Engineer: The target is a YchJ family protein from the Alteromonas/Salinimonas group.

Target sequence: MRCYCCSSLLYADCCEPIVDKHEAASTAEALMRSRFTAYCLQKYQYIVDTYSADERAGLIAEDIAKSAADTRWFALNINETNTAAQTVEFSAFFFEKNKTGKLHETSEFVLENNQWRYRSGTIHNDSGMMKIGRNDPCPCLSNKKFKQCCAQTK

Starting minibinder: QKISFEGLIIILDEKAKNKEGEEVEQRFKVVEPVSIFLINKEVFRRELLKKLREEVKKLVAEEDRKKVMKEFSKEAAKLIEKLKKLFEELEKQ

This is the structural model for those sequences.
């Protein structure tokens, strides 16, 4: 099956080894994609475990599950990676009830014991509820119309 | 008044040890835009806890930070449920 992170790779060749088999992400982008996939799969302990050590303090997966319960993430676009700054700029798309939303974020990552960890993000002000036309290209980058792709999974 | 300009002002009280090791009641004041809550509740929770952690690092001894942040995570969850109910009631009007 195609990976949840919209990388055009199969899940088994992309995020599954990292999320389910505990392989280290080779880049900040790979960690970011794996965290998006974990949100899609409701694997919230993985979200806690992949925060940087100082940002992890006090987080528990159950609390994330409660706040994330109404959200279903369905597409991810990587806008830019900056290896020197250790950042990834992305747009993540979600459904909440009958509405569609976008989170546009530049996320900062760090290496801790040679493993990539998420530190924090800056949210761009074009984030929010939005409309995607039924005949628009699907944001998941499948080259299908939205109505024939991710819109069917609402 | 600040809600109308900069978002929601959130004040949380917690007992913790200060950097001198004394047990004190701490008041944590953060401002979190309501616009982020309207984007996504998990994003709001994340951003609120990030701001609280910055204050905790300034005011709380390292040994107590995990305990304090755990309590703030519980309080954030309660706040989010209250805001969710409030906005649901406003949508019915």
């Amino acid at each position: 099956m195609r990976c949840y992170c919209c990388s055009s790779l199969l899940y088994a060749d992309c995020c599954e080894p990292i999320v389910d088999k505990h392989e280290a992400a080779s880049t900040a982008e790979a960690l970011m994609r794996s965290r998006f996939t974990a949100y899609c799969l409701q694997k919230y302990q993985y979200i806690v475990d992949t925060y940087s050590a100082d940002e992890r303090a006090g987080l528990i997966a159950e609390d994330i599950a409660k706040s994330a319960a109404d959200t279903r993430w369905f597409a991810l676009n990587i806008n830019e990676t900056n290896t020197a700054a250790q950042t990834v700029e992305f747009s993540a798309f979600f459904f909440e009830k009958n509405k569609t939303g976008k989170l546009h974020e530049t996320s900062e990552f760090v290496l801790e014991n040679n493993q990539w960890r998420y530190r924090s993000g800056t949210i761009h002000n074009d984030s929010g509820m939005m409309k995607i036309g039924r005949n628009d290209p699907c944001p998941c980058l499948s080259n299908k119309k939205f109505k024939q792709c991710c819109a069917q999974t609402k | 008044q600040k809600i109308s300009f900069e978002g929601l002002i959130i004040i949380l009280d917690e007992k913790a040890k200060n950097k001198e090791g004394e047990e004190v009641e701490q008041r944590f004041k953060v401002v979190e835009p309501v616009s982020i809550f309207l984007i996504n509740k998990e994003v709001f929770r994340r951003e609120l806890l990030k701001k609280l952690r910055e204050e905790v690092k300034k005011l709380v001894a390292e040994e107590d930070r995990k305990k304090v942040m755990k309590e703030f995570s519980k309080e954030a969850a309660k706040l989010i449920e209250k805001l969710k109910k409030l906005f649901e009631e406003l949508e019915k009007q």

Analyst: The structures and binding effects discussed here are all computed predictions, and none is measured.

Engineer: What does R46K+R53L do to the starting binder?

Analyst: It is expected to reduce affinity greatly. Binder Arg46 normally forms a salt bridge with target Glu105 and hydrogen-bonds to Tyr118. Binder Arg53 pairs with target Glu55 and hydrogen-bonds to the backbone of Asp54, Glu55 and Ala57. Lysine keeps the charge but loses arginine's branched donor group, while leucine supplies neither. The candidate cannot be placed reliably on the target, and either substitution could be responsible.

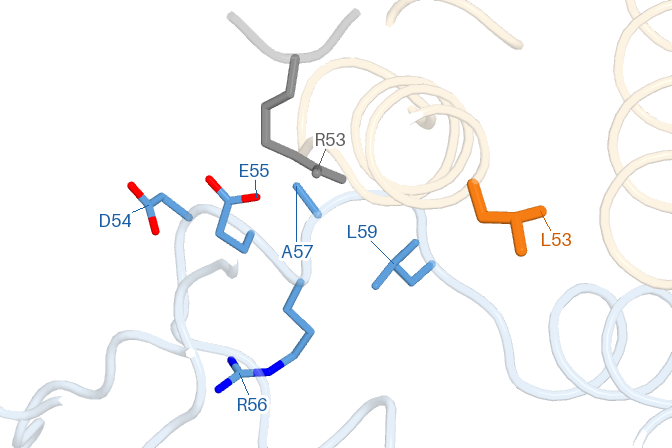
R53L, laid onto the earlier pose near target Asp54, Glu55 and Ala57, with the old side chain gray, the new one orange and target residues blue. Here and below, any dashes link polar atoms that lie close in one sampled model; the text counts only contacts that most of the models share.

Engineer: What about I39Y+V43Q on the starting design?

Analyst: A large reduction in affinity is expected. Binder Ile39 rests against target Ser127 and Gly128, whereas tyrosine lies against Phe94 and Met129. Binder Val43 contacts target Leu103 and Ile123, and glutamine retains only Leu103. The binder's hydrogen bonds from Asn40 to target Thr71 and from Ser73 to target Asp63 also disappear. A polar amide may suit that hydrophobic patch poorly, though the tyrosine's bulk could matter too.

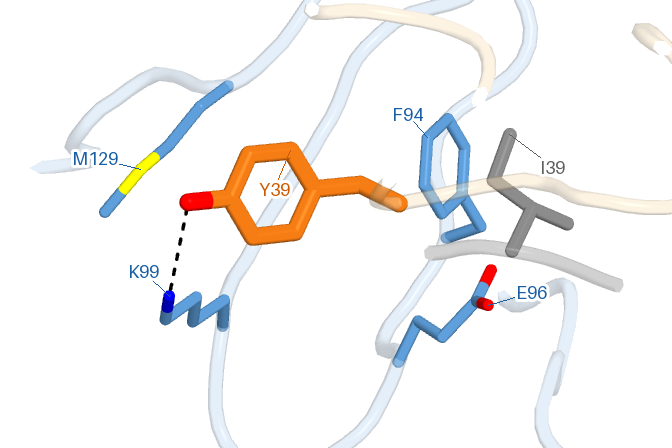
I39Y near target Phe94 and Met129, with the old binder laid onto the new pose.

Engineer: And E42L+K74I?

Analyst: This pair is expected to reduce affinity sharply. Binder Glu42, in the second helix, hydrogen-bonds to target Tyr39 and Ser67. Leucine still fits against those residues and Ala68, but its side chain cannot make the bonds. Binder Lys74 only grazes target Asp63, so losing Glu42's polar contacts seems the likelier cause, although the two are not separated.

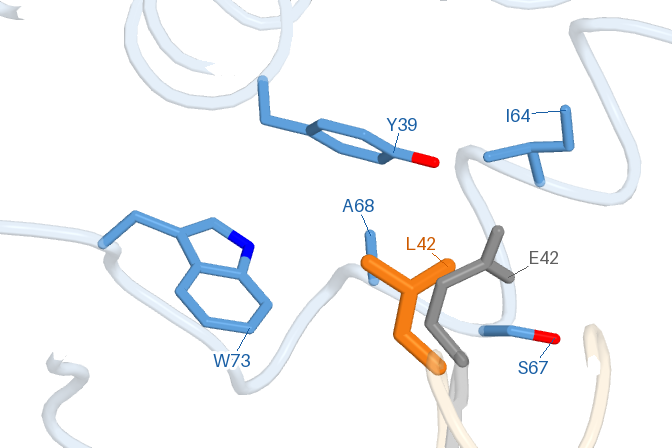
E42L beside target Tyr39, Ser67 and Ala68.

Engineer: How does G7E+A77V fare?

Analyst: It is expected to enhance affinity and becomes the running best. In the binder's third helix, Ala77 has no lasting contact, but the larger valine reaches target Asp63 and Lys66. Binder Asn40 also gains packing with target Trp73 and Phe94. Position 7, in the first strand, stays off the interface. Filling a gap at 77 is a plausible explanation, but Glu7 might contribute indirectly.

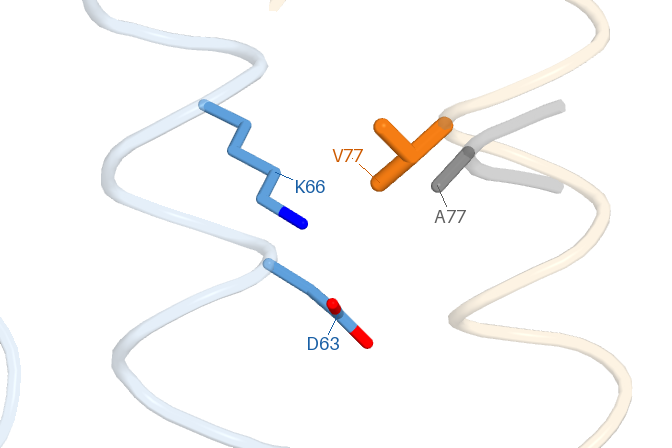
A77V beside target Asp63 and Lys66.

Engineer: With those two carried forward, what does L8I do?

Analyst: Affinity is expected to be greatly reduced. Neither side chain at this binder strand position engages the target. Elsewhere, binder Asn40 and Val43 lose target Trp73, and binder Lys57 loses its salt bridge to Asp54. Isoleucine branches closer to the backbone and might disturb the binder's own packing, but the contacts do not establish a cause.

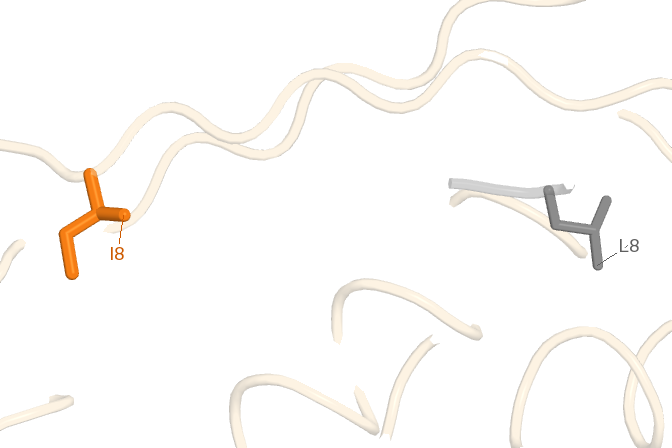
L8I, with the old binder laid onto the new pose and no target residue close enough to draw.

Engineer: What happens with R46N+R53L?

Analyst: The expected result is a steep reduction in affinity, with no dependable binding pose. Asparagine is short and neutral, a poor replacement for binder Arg46's link to target Glu105. Leucine again removes Arg53's charge and its bonds to the target backbone. Both candidates that alter these arginines share R53L, so position 46 cannot be judged alone.

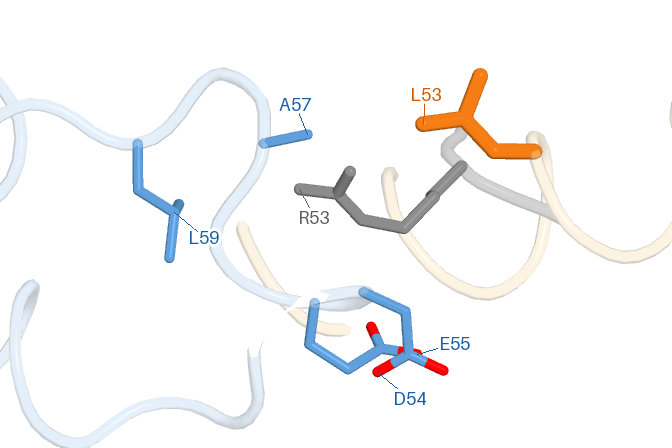
R53L near target Asp54, Glu55, Ala57 and Leu59.

Engineer: And V43T+R45W?

Analyst: Together they are expected to reduce affinity substantially. Binder Val43 sits against target Trp73 and Leu103 in the running best, while the more polar threonine only brushes Leu103 and Ile123. Binder Arg45 lies along target Ile64 and hydrogen-bonds to Ser67, which tryptophan scarcely reaches. The binder shifts, and its Arg53 loses backbone bonds to target Glu55 and Ala57. Either substitution may unsettle the second helix's seating.

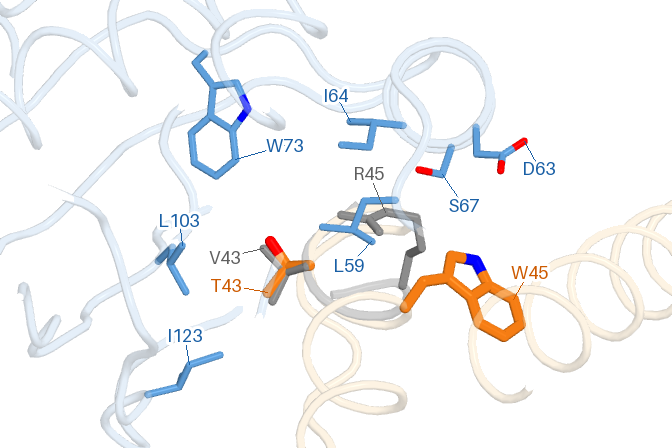
V43T+R45W near target Ile64, Ser67, Trp73, Leu103 and Ile123.

Engineer: What does K41R give?

Analyst: Enhanced affinity is expected, and Arg41 joins the running best. Binder Lys41 makes only glancing contact with target Ser67, Asp70 and Glu96 in the preceding design, while arginine forms a salt bridge with Glu96. Lysine makes that bridge in the starting design, so arginine's advantage may be that its broader charged group holds it more consistently.

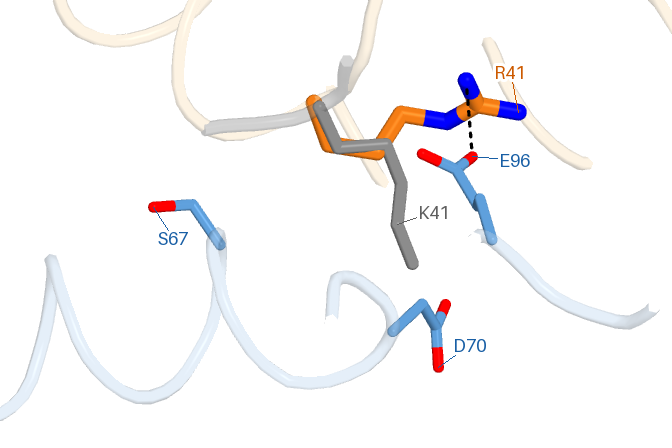
K41R near target Ser67, Asp70 and Glu96.

Engineer: From there, what about R41K+K66E?

Analyst: That is expected to reduce affinity, so Arg41 and Lys66 stay. The restored lysine does bridge to target Glu96, so losing that pairing is not the explanation. Binder Lys66 leans on target Ala57, and glutamate hardly touches it. A negative charge may be unwelcome near target Asp54 and Glu55, but the reversal at 41 could also contribute.

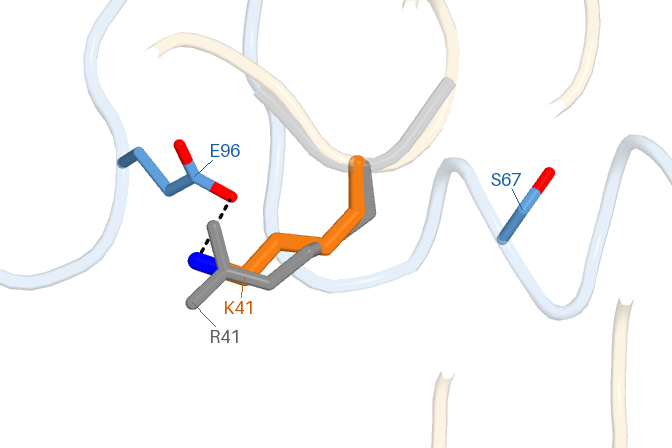
R41K near target Ser67 and Glu96.

Engineer: How does V24E compare?

Analyst: It is expected to reduce affinity severely. Position 24, in the binder's second strand, has no persistent target contact with either residue. Yet the pose moves, and binder Arg41 trades target Glu96 for Asp70, while Arg45 leaves target Ile64. Valine favors strands more than glutamate does, so an effect through the binder's fold is possible.

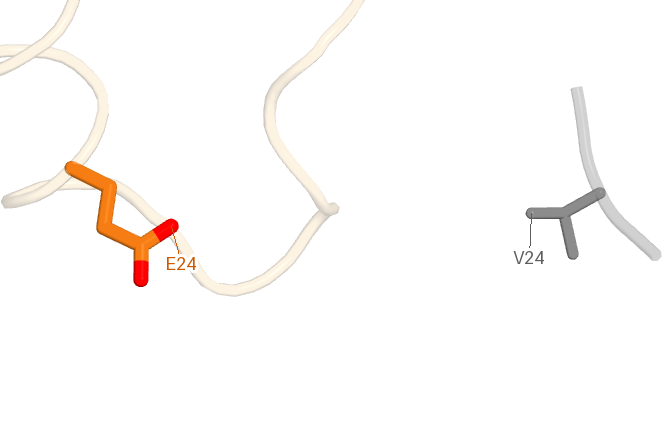
V24E, with the old binder laid onto the new pose and no target residue close enough to draw.

Engineer: And its neighbor, E23I?

Analyst: Affinity is expected to stay about the same, and the substitution is not kept. Neither residue engages the target. Adjacent strand side chains generally point in opposite directions, which may explain why 23 tolerates a change of character that 24 does not.

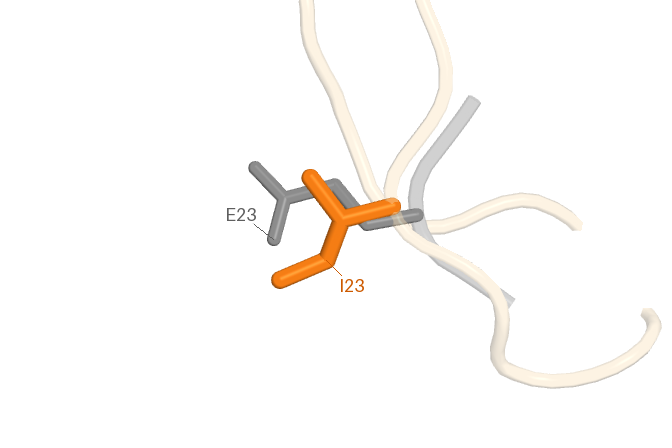
E23I, with no target residue close enough to draw.

Engineer: What about L79I?

Analyst: No appreciable change in affinity is expected, and Leu79 stays. This position in the binder's third helix is off the interface with either side chain. The same swap is costly at position 8, so its effect seems to depend on the surroundings.

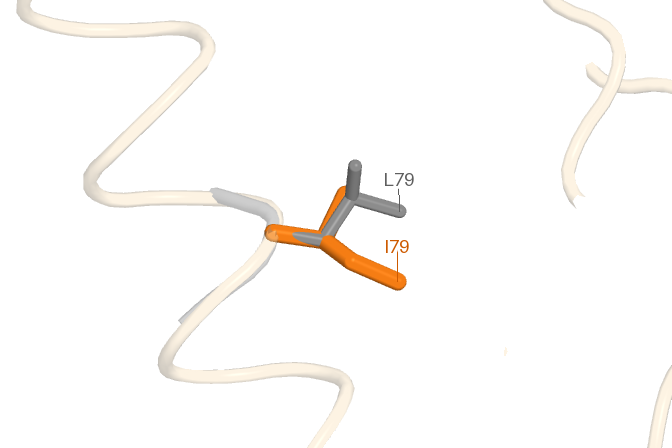
L79I, with no target residue close enough to draw.

Engineer: What does E32V+I39L do?

Analyst: The pair is expected to enhance affinity, making it the running best. Binder Ile39 contacts target Phe94 and Ser127, and leucine keeps both while adding Gly128. Next door, binder Asn40 gains a hydrogen bond to target Thr71. Leucine's shape may fit this patch better. Position 32 stays clear of the target, but valine could stabilize its strand, so neither earns sole credit.

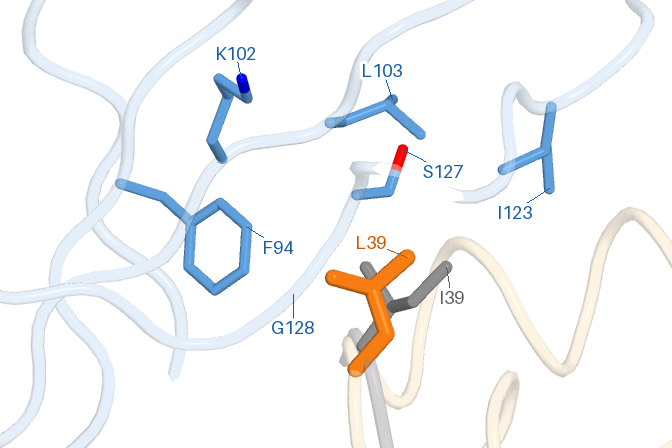
I39L near target Phe94, Ser127 and Gly128.

Engineer: Building on that, how about E88W+E91K?

Analyst: It is expected to leave affinity essentially unchanged and is not retained. Binder Glu88 gives up a salt bridge to target Lys97, and Glu91 a faint contact with Lys99. Neither replacement finds a steady partner, which suggests that these contacts near the binder's end add little.

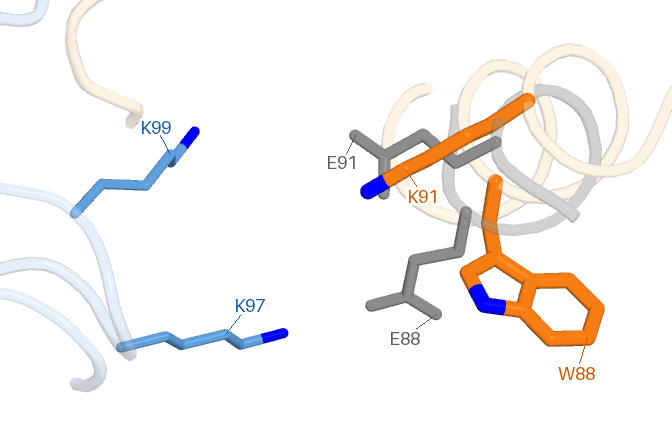
E88W+E91K near target Lys97 and Lys99.

Engineer: And S73K?

Analyst: Reduced affinity is expected. Binder Ser73 hydrogen-bonds to target Asp63. The longer lysine instead bonds to the backbone of target Glu55 and Ala57 and lies against Gly58 and Leu59. Meanwhile, binder Arg45 loses target Ile64 and Ser67, and Leu39 loses Ser127. The new contacts apparently do not make up for those displaced.

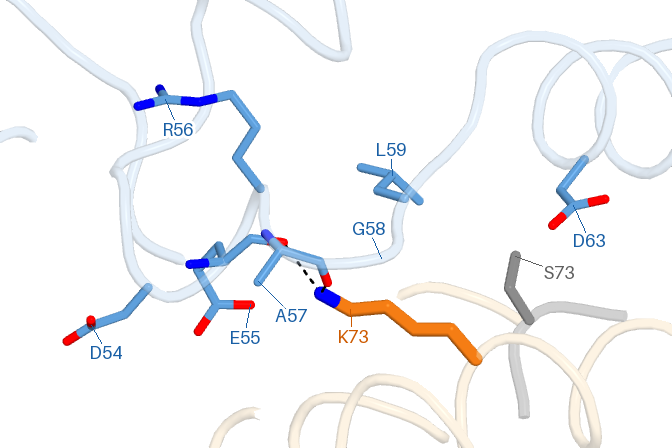
S73K near target Glu55, Ala57, Gly58, Leu59 and Asp63.

Engineer: Which design is best overall?

Analyst: The one carrying G7E+E32V+I39L+K41R+A77V. It is expected to enhance affinity greatly over the start, and its interface is predicted with confidence.

Final sequence: QKISFEELIIILDEKAKNKEGEEVEQRFKVVVPVSIFLLNREVFRRELLKKLREEVKKLVAEEDRKKVMKEFSKEAVKLIEKLKKLFEELEKQ

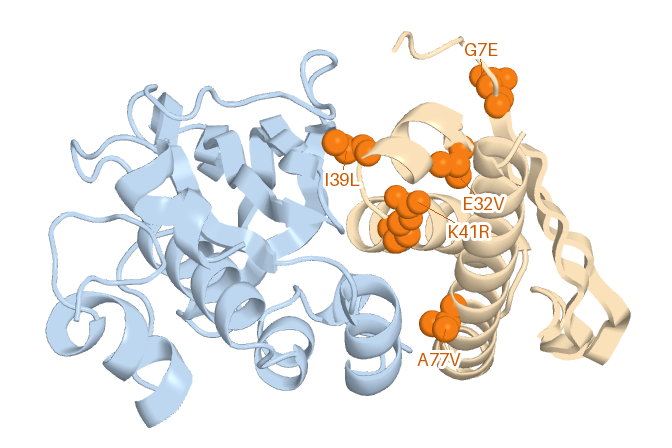
The final complex, with the target pale blue, the binder pale orange and side chains that differ from the start as orange spheres.

Engineer: What does this target want from a binder?

Analyst: The predictions favor an interface centered on the binder's second helix. Arginines at 41, 46 and 53 meet target Glu96, Glu105 and Glu55, with Arg53 also bonding to the backbone. Binder Glu42 and Arg45 supply hydrogen bonds around target Tyr39 and Ser67. Modest hydrophobic side chains fit alongside them, with binder Leu39 against target Phe94 and Val43 against Leu103 and Ile123. On the third helix, the favored design has a small polar Ser73 and Val77 by target Asp63, and keeps Lys66 by target Ala57.

The predictions disfavor lysine at binder position 73 and, in the combinations tried, replacing Arg46 and Arg53, removing Glu42's polarity, making 43 polar, or putting large aromatics at 39 or 45. They also favor preserving binder Leu8 and Val24, even though neither holds a contact with the target.